Minibinder design against a thioesterase domain-containing protein

Target sequence: MTQEKKEKILNRLNSWTTDNLGKTLDIVFTDVDDDSLTATMPVVPKVHQPYGILHGGASVALAETLGSCLSVIHVDLEKYAPVGTNINSNHLRAIRKGTVTGKARFIRKGTTLHVSEIEIRDEMGNLINHTTMTNTIMPKSKFE

Starting binder, 78 residues: SRSPLVRVLERLAKENPQHAVRIVANFETGGRAPPLEDIDPGKARRALARFLRSVRRGGATYETIRREARRLLRELRS

Computed backbone of the complex, before any changes:
Amino acid sequence: MTQEKKEKILNRLNSWTTDNLGKTLDIVFTDVDDDSLTATMPVVPKVHQPYGILHGGASVALAETLGSCLSVIHVDLEKYAPVGTNINSNHLRAIRKGTVTGKARFIRKGTTLHVSEIEIRDEMGNLINHTTMTNTIMPKSKFE
Amino acid sequence: SRSPLVRVLERLAKENPQHAVRIVANFETGGRAPPLEDIDPGKARRALARFLRSVRRGGATYETIRREARRLLRELRS
């Protein structure tokens, strides 16, 4: 993927984090390639669970955002809408602070179905969450 | 006309410069950088100010952001 194409995609994705959950979680997309997408999320009190560790639901929200956006950038949105239909997540390590990095990649990029894998890691590279996500690629003509 | 990415980074740099440094570093390292507690806040603020000035002057291209992220990391001496 060219540097110019990466910039166009990242600017588009980061423009979508206004007045929504992505802004609330301070998700920032930092890299994209032919089959992958990378983003960060700060671990700060607003994403803690009551005992002060990163809320598992916040990790899942990051993973879903990555998986959904990965499908969106690979689909002609004039004709199709990716729809999240399944997400499975395993929380593997507790953390309290820092910035986590999530990376989504395609396991399968089919015409009607995308399956992606999302790995979320702490600043030391430890895997803290592993997620698989299914997006159904729906024709927009079905809803007109 | 300002890049959406620059606007986000400017907002985050005001709220917590150490977190903003980590995010900027991610463009170059893919998530490996010094722990937040090891980054002096004053040094982080100054490095981010230089980073943002350079990105604004040179354009907020992916190449410029990555080059300036490398420069920022060298300034912080992780």
């Amino acid at each position: 993927m060219t540097q110019e194409k990466k910039e166009k995609i990242l600017n588009r994705l980061n423009s979508w984090t206004t007045d929504n959950l992505g802004k609330t979680l301070d998700i920032v997309f930092t890299d994209v390639d032919d089959d992958s997408l990378t983003a960060t999320m700060p671990v700060v009190p607003k994403v803690h669970q009551p005992y002060g560790i990163l809320h598992g639901g916040a990790s899942v929200a990051l993973a879903e955002t990555l998986g959904s956006c990965l499908s969106v950038i690979h689909v002609d949105l004039e004709k199709y809408a990716p729809v999240g239909t399944n997400i499975n997540s395993n929380h593997l390590r507790a953390i309290r602070k820092g910035t986590v990095t999530g990376k989504a990649r395609f396991i399968r990029k089919g015409t009607t179905l995308h399956v992606s894998e999302i790995e979320i890691r702490d600043e030391m590279g430890n895997l803290i969450n592993h997620t698989t996500m299914t997006n159904t690629i729906m024709p927009k003509s079905k809803f007109e | 006309s300002r890049s959406p990415l620059v606007r986000v980074l400017e907002r985050l740099a005001k709220e917590n410069p150490q977190h903003a440094v980590r995010i900027v570093a991610n463009f170059e390292t893919g998530g490996r950088a010094p722990p937040l507690e090891d980054i002096d806040p004053g040094k982080a603020r100054r490095a981010l100010a230089r980073f943002l000035r350079s990105v604004r002057r040179g354009g907020a291209t992916y190449e410029t952001i990555r080059r300036e992220a490398r420069r920022l990391l060298r300034e912080l001496r992780s």

The site on this thioesterase domain-containing protein spans a helical stretch from Gln3 to Ser15, strands carrying Val28, Thr30, Thr40 and Thr101, and loops carrying Asp26 and Glu123. In the starting design, the binder's first helix lies by target Ser15 and Asp26, its second helix crosses the strands, and its fourth helix places Tyr62 against the target's helical stretch.

All structures and binding changes here are computed, and none has been confirmed by measurement. Each step mutates the binder and is compared with the parent sequence, meaning the best design up to that point.

Step 1. The predicted binding call for Ile23Ser is a loss. Ile23, in the binder's second helix, rests against target Val28, whereas the serine variant cannot be placed reliably on the target. A small polar side chain is probably a poor partner for this nonpolar spot. The parent sequence stays.

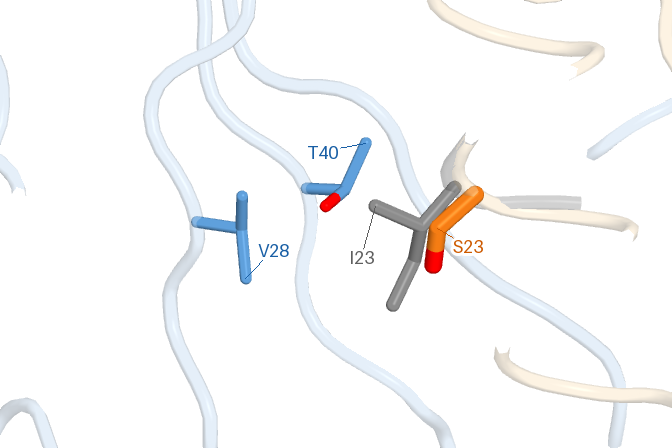
Ile23Ser near target Val28 and Thr40, overlaid on the earlier pose, with the old side chain gray, the new one orange and target residues blue. The close-ups each come from a single predicted structure, whose polar contacts are dashed; the text goes by what most predictions agree on, which may be fewer bonds.

Step 2. Put simply, Ser3Ala is predicted to make the binder stick less tightly. Ser3, in the loop before the first helix, hydrogen bonds to target Asn11. Alanine lacks the hydroxyl, which may explain why no dependable binding arrangement emerges. Ser3 is kept.

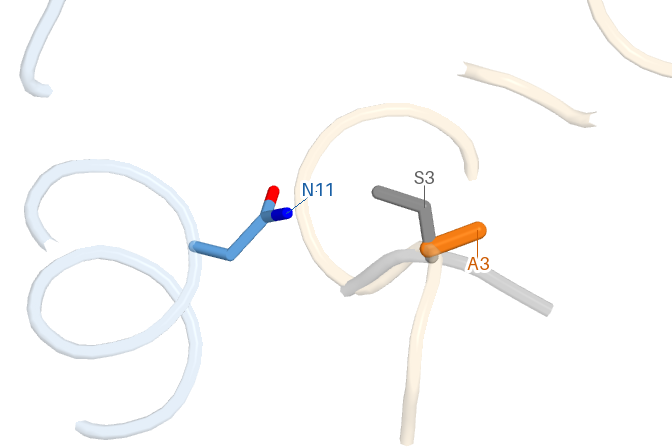
Ser3Ala beside target Asn11.

Step 3. The computed effect of Glu63Asn on binding is roughly neutral. In the fourth helix, Glu63 only grazes target Gln3. Asn63 sits against it more fully, and the backbone of binder Leu36 gains a hydrogen bond to target Glu123. These additions bring no evident benefit, and the mutation is not carried forward.

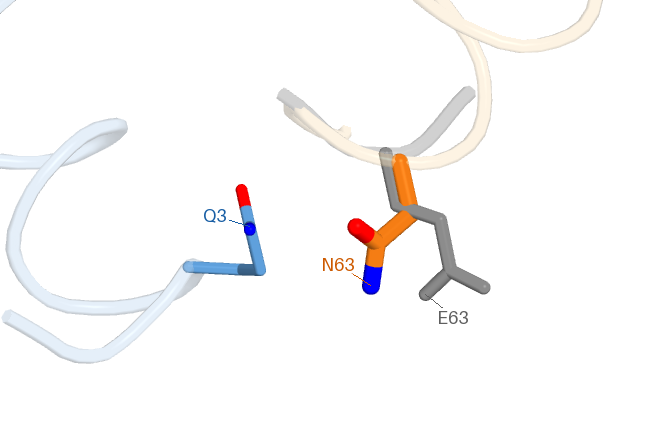
Glu63Asn beside target Gln3.

Step 4. Predicted affinity for the Ile23Val/Pro35Leu variant goes up sharply. Val23 keeps the nonpolar contact with target Val28, while loop position 35 has no lasting target contact as either proline or leucine. New hydrogen bonds link the binder's Leu5 backbone to target Asn11 and its Tyr62 to the target Thr30 backbone. The binder may be seating better overall, but neither mutation can be credited alone. This variant becomes the parent sequence.

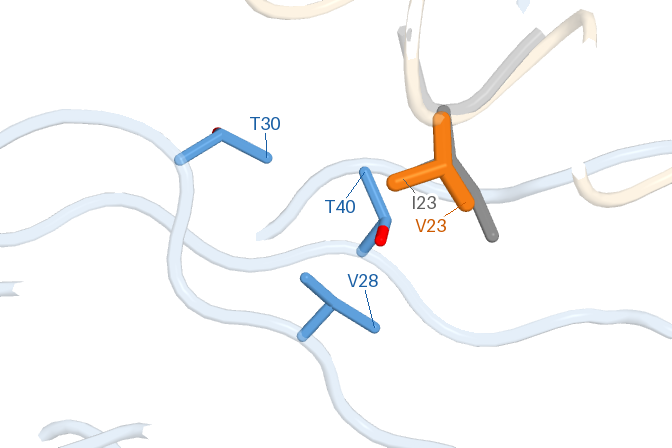
Ile23Val with target Val28, Thr30 and Thr40.

Step 5. With Asn16Gln/Asn26Tyr/Thr61Gly/Tyr62Phe, the binder is predicted to fall far short of the parent sequence. Gln16, in a loop, gains a hydrogen bond to target Asp26, and Gly61 skims target Glu7 as threonine did. In the second helix, Tyr26 keeps the hydrogen bond to target Thr101 but loses the one to Thr30. Phe62, lacking a hydroxyl, gives up the bonds to target Asp31 and the Thr30 backbone, along with contact with Gln3 and Lys6. Binder Leu5 also loses its backbone bond. These polar losses plausibly outweigh the gains, and the set is dropped.

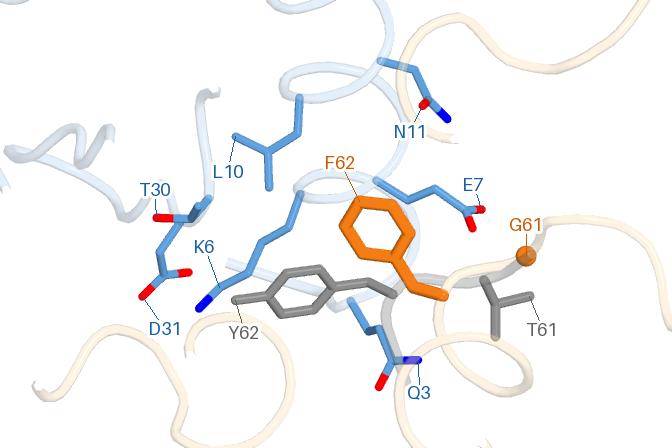
Tyr62Phe and Thr61Gly with target Gln3, Lys6, Glu7, Leu10, Asn11, Thr30 and Asp31.

Step 6. Taken alone, His19Tyr may well bind more tightly than the parent sequence, by prediction. His19, in the second helix, touches target Pro42 and hydrogen bonds to Thr99. Tyr19 lies against target Asp26, Val28, Thr40, Met41, Pro42 and Thr99, and hydrogen bonds to Thr40 and the backbones of Asp26 and Thr40. The longer ring appears to fill this patch while its hydroxyl reaches polar partners. Although binder Tyr62 loses its bond to the target Thr30 backbone, this is the new parent sequence.

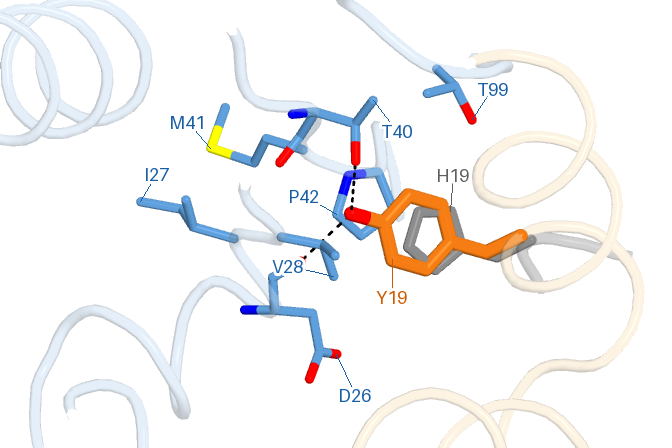
His19Tyr among target Asp26, Ile27, Val28, Thr40, Met41, Pro42 and Thr99.

Step 7. The predicted call for Ser3Asp/Glu63Tyr is a large loss. In the parent sequence, Ser3 brushes target Asn11 and Glu63 leans on target Gln3, but the variant finds no trustworthy position. Asp3 might be repelled by nearby target Glu7, or Tyr63 might be too bulky. Neither is kept.

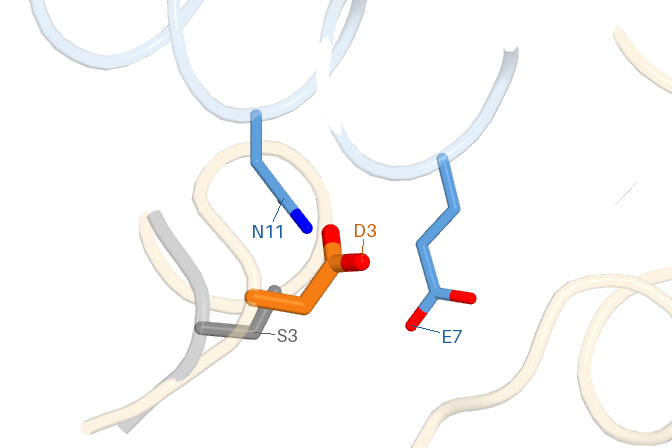
Ser3Asp, overlaid on the earlier pose, near target Glu7 and Asn11.

Step 8. Ala33Met is expected to make the binder stick much less tightly. Ala33 sits in the loop after the second helix, just within reach of target Glu123. With methionine, the binder's placement becomes uncertain, leaving no contacts to explain the result. The parent sequence is unchanged.

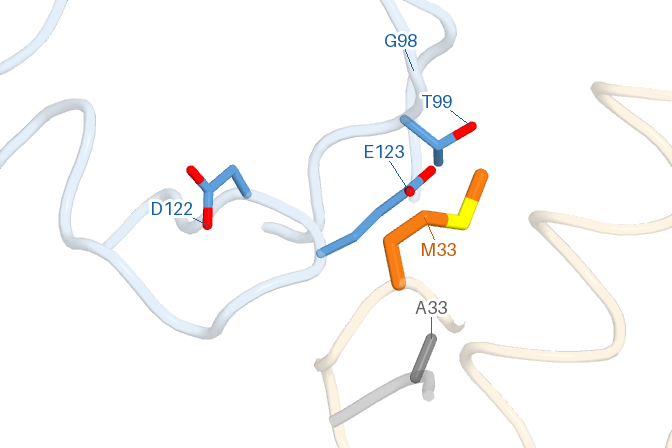
Ala33Met, overlaid on the earlier pose, near target Gly98, Thr99, Asp122 and Glu123.

Step 9. The modelled effect of Leu5Thr/Phe27Asn is strongly negative. Thr5, in the first helix, keeps the backbone bond to target Asn11 and adds hydrogen bonds to Asn11 and Asn14. Asn27, in the second helix, still touches target Thr30, but neighboring binder Asn26 loses its bond to that residue. Both mutations replace hydrophobic side chains with polar ones, and the new bonds may not repay the lost burial. Both are discarded.

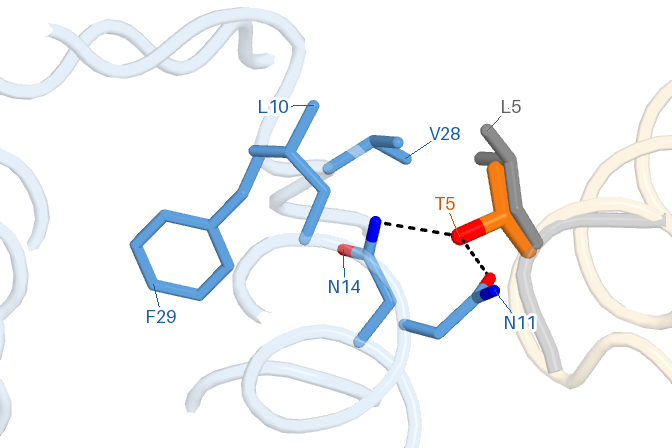
Leu5Thr with target Leu10, Asn11, Asn14, Val28 and Phe29.

Step 10. Predicted affinity for Arg22Tyr goes down steeply. Arg22, in the second helix, lies along target Thr99 and forms a salt bridge with Glu123. Tyr22 still touches both, adding contact with target Thr40 and a hydrogen bond to Thr101, but it cannot pair charges. Binder Arg11 also leaves target Lys23. The salt bridge seems worth more than the added contacts, and Arg22 stays.

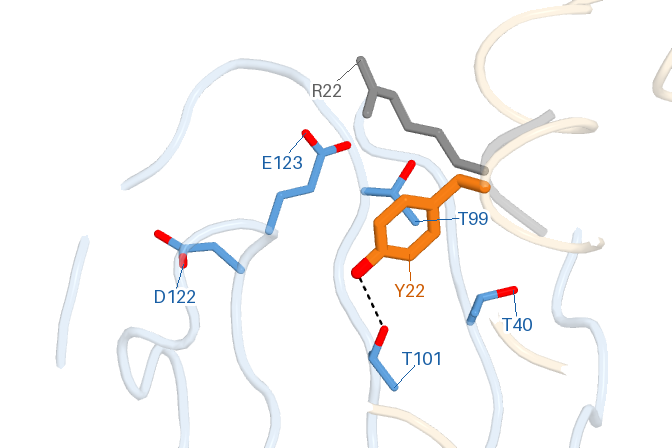
Arg22Tyr with target Thr40, Thr99, Thr101, Asp122 and Glu123.

Step 11. With Pro4Val/Tyr19Arg, the binder is computed to underperform the parent sequence by a wide margin. Pro4 starts the first helix against target Asn11 and Ser15, and Tyr19 fills the patch around target Thr40. The variant has no reliable docked structure. Losing the tyrosine is a likely cause, though valine may contribute, and the pair is dropped.

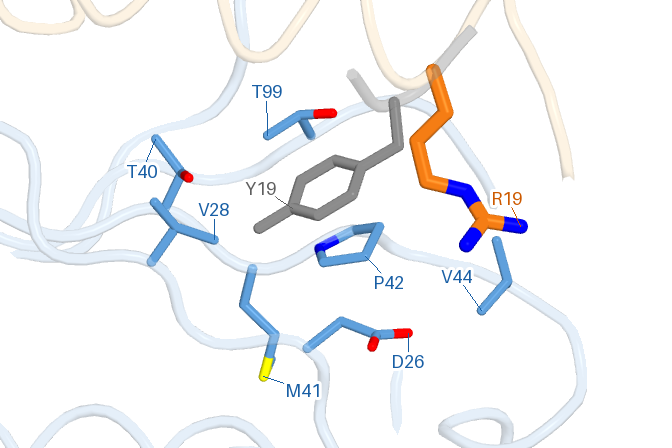
Tyr19Arg near target Asp26, Val28, Thr40, Met41, Pro42, Val44 and Thr99.

Step 12. The Ser3His/Leu5Val/Phe27Trp/Ala33His variant may well bind far less tightly than the parent sequence, according to the prediction. The original residues meet target Asn11 (Ser3 and Leu5), Thr30 (Phe27) and, faintly, Glu123 (Ala33). The variant cannot be positioned with any certainty. Larger rings could crowd the interface, but no single cause can be identified, and none of the mutations is kept.

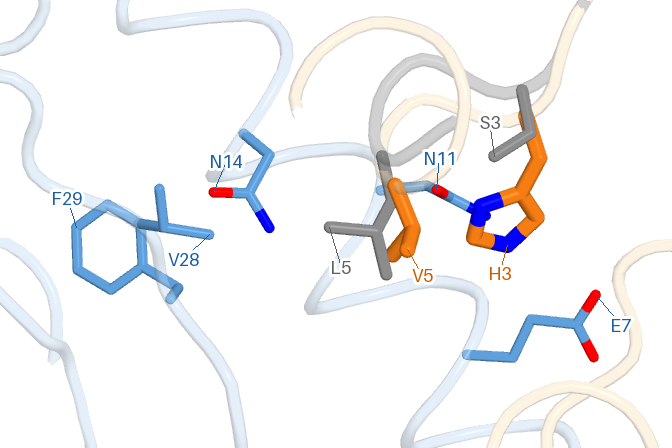
Leu5Val and Ser3His, overlaid on the earlier pose, near target Glu7, Asn11, Asn14, Val28 and Phe29.

Step 13. The computed call for Phe27Met is a large loss. Phe27 rests on target Thr30, whereas Met27 holds no stable contact and the binder shifts. Binder Asn26 loses its bond to target Thr30, and binder Tyr62 loses Gln3 and Asp31. Since methionine is also hydrophobic, the ring's shape and rigidity probably help brace the interface. Phe27 stays.

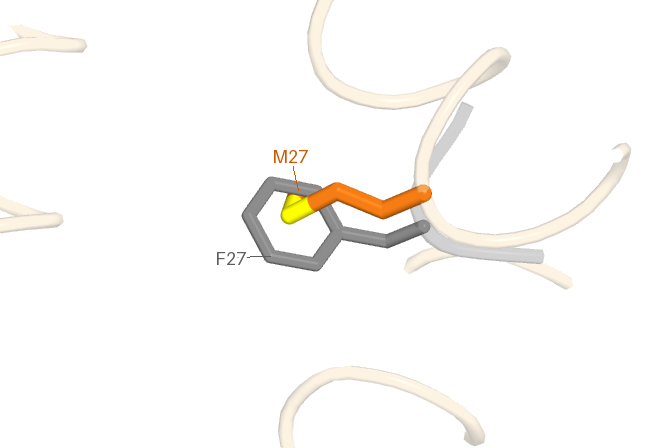
Phe27Met, with the old binder overlaid on the new pose and no target residue near enough to draw.

Step 14. Put simply, Tyr19Ala is predicted to make the binder stick far less tightly. A methyl group can replace neither the ring against target Val28, Met41 and Pro42 nor the hydrogen bonds to Asp26 and Thr40, and no convincing complex forms. This supports an anchoring role for Tyr19, which is retained.

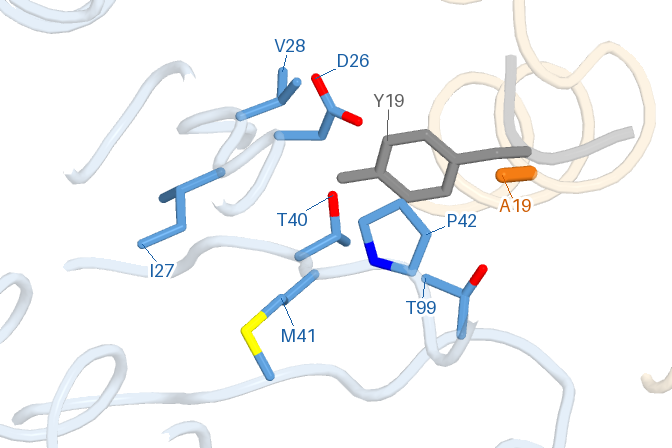
Tyr19Ala with target Asp26, Ile27, Val28, Thr40, Met41, Pro42 and Thr99.

Step 15. The predicted effect of Leu5Ile/Glu28Ala/Ala33Met/Arg74Ala is positive. Ile5 keeps the backbone bond to target Asn11 and nestles against Leu10, Asn11 and Asn14. Met33 lies against target Thr99 and Glu123, and binder Tyr62 regains its bond to the Thr30 backbone. Positions 28 and 74, in the second and fourth helices, make no regular target contact before or after. Ala33Met alone was a large predicted loss in step 8, so its effect seems to depend on the accompanying mutations, or they outweigh it. All four enter the parent sequence.

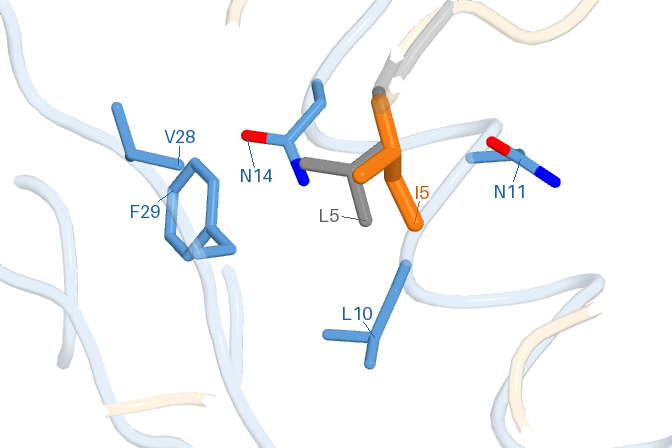
Leu5Ile with target Leu10, Asn11, Asn14, Val28 and Phe29.

Step 16. Predicted affinity for Arg22Lys/Val23Tyr/Phe27Ile/Gly30His goes down heavily. Lys22 preserves the salt bridge to target Glu123, and Ile27 still touches Thr30. Tyr23 spreads from target Val28 to Thr30 and hydrogen bonds to the Phe29 backbone, while His30, in a loop, bonds to Asp31. However, binder Ile5 loses its Asn11 bond and Asn14 contact, and Tyr19 loses some contact with target Asp26. Added bulk may be prying these residues away. The set is dropped.

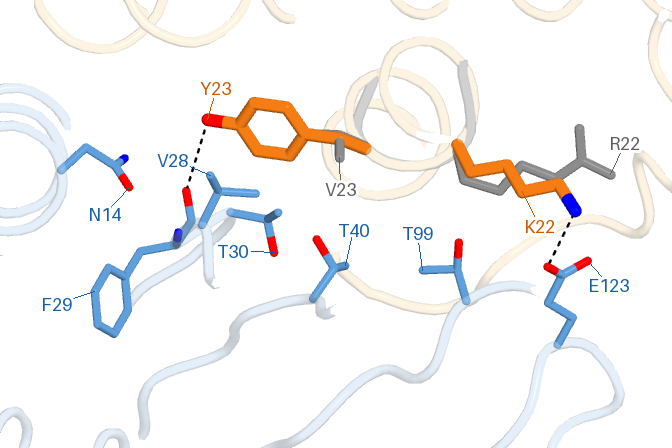
Val23Tyr and Arg22Lys with target Asn14, Val28, Phe29, Thr30, Thr40, Thr99 and Glu123.

Step 17. With Tyr19Arg, the binder is expected to perform far below the parent sequence. Arg19 forms a salt bridge with target Asp26 and touches Pro42, but gives up the tyrosine's backbone-directed hydrogen bonds and its contacts with Val28, Thr40, Met41 and Thr99. Binder Ile5 also slips from target Asn14. Charge pairing apparently cannot replace the ring's fit, so Tyr19 stays.

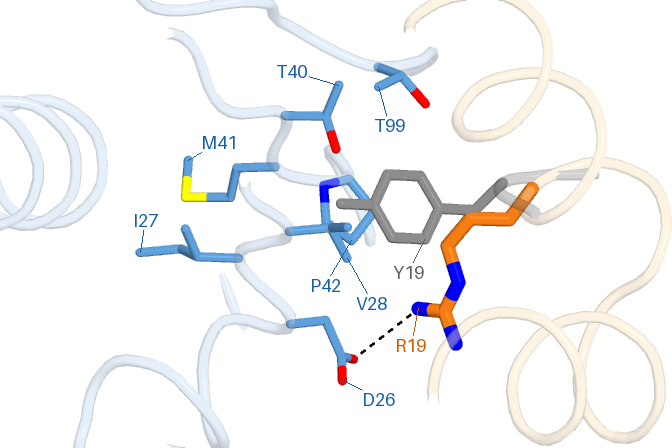
Tyr19Arg among target Asp26, Ile27, Val28, Thr40, Met41, Pro42 and Thr99.

Step 18. By prediction, Pro4Met/Tyr19Asn may well bind less tightly than the parent sequence. Met4 adds a backbone bond to target Asn11 and contact with Asn14, which binder Ile5 loses. Asn19 only touches target Pro42 and bonds to Thr99, much as histidine did. The drop is milder than with alanine or arginine at position 19, though either mutation could account for that. Neither is kept.

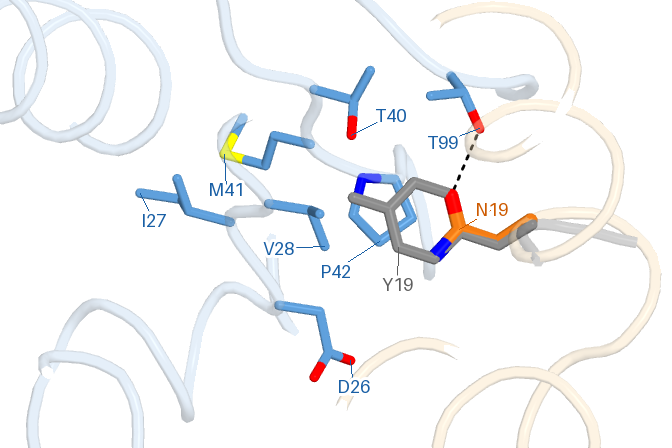
Tyr19Asn among target Asp26, Ile27, Val28, Thr40, Met41, Pro42 and Thr99.

The best design comes from step 15 and carries Leu5Ile/His19Tyr/Ile23Val/Glu28Ala/Ala33Met/Pro35Leu/Arg74Ala. It is predicted to bind far better than the start, with a confidently modelled interface in which binder Leu35 also touches target Met124.

Final sequence: SRSPIVRVLERLAKENPQYAVRVVANFATGGRMPLLEDIDPGKARRALARFLRSVRRGGATYETIRREARRLLAELRS

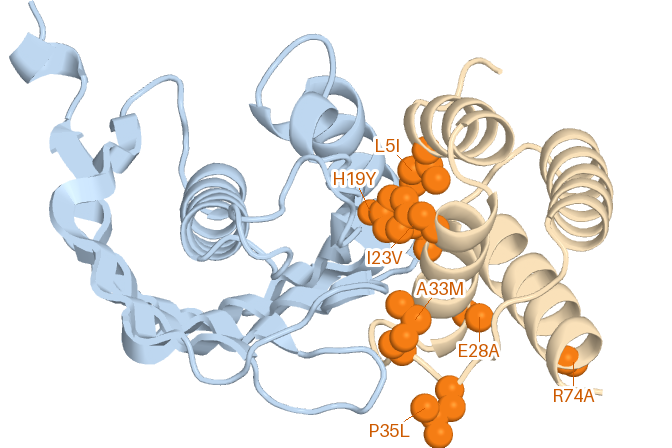
The final complex, with the target pale blue, the binder pale orange and side chains that differ from the start as orange spheres.

Against this target, the predictions favor an interface centered on the binder's second helix. The best supported choices are tyrosine at 19, combining ring contact with hydrogen bonds to target Asp26 and Thr40; arginine at 22, paired with target Glu123; a modest hydrophobic side chain at 23, over target Val28; and phenylalanine at 27, on target Thr30. Serine is favored over alanine at 3, by target Asn11. Evidence from combined mutations also points to isoleucine at 5 by target Leu10, asparagine at 26 bonding to target Thr30 and Thr101, and tyrosine at 62 bonding to target Asp31.

The predictions argue against shrinking or charging position 19, removing the positive charge at 22, putting serine at 23 or replacing the ring at 27. Methionine at 33 is favored only in the company it was carried with. New hydrogen bonds and salt bridges repeatedly accompany weaker predicted binding when established contacts are lost, so avoid adding them at the expense of these anchors.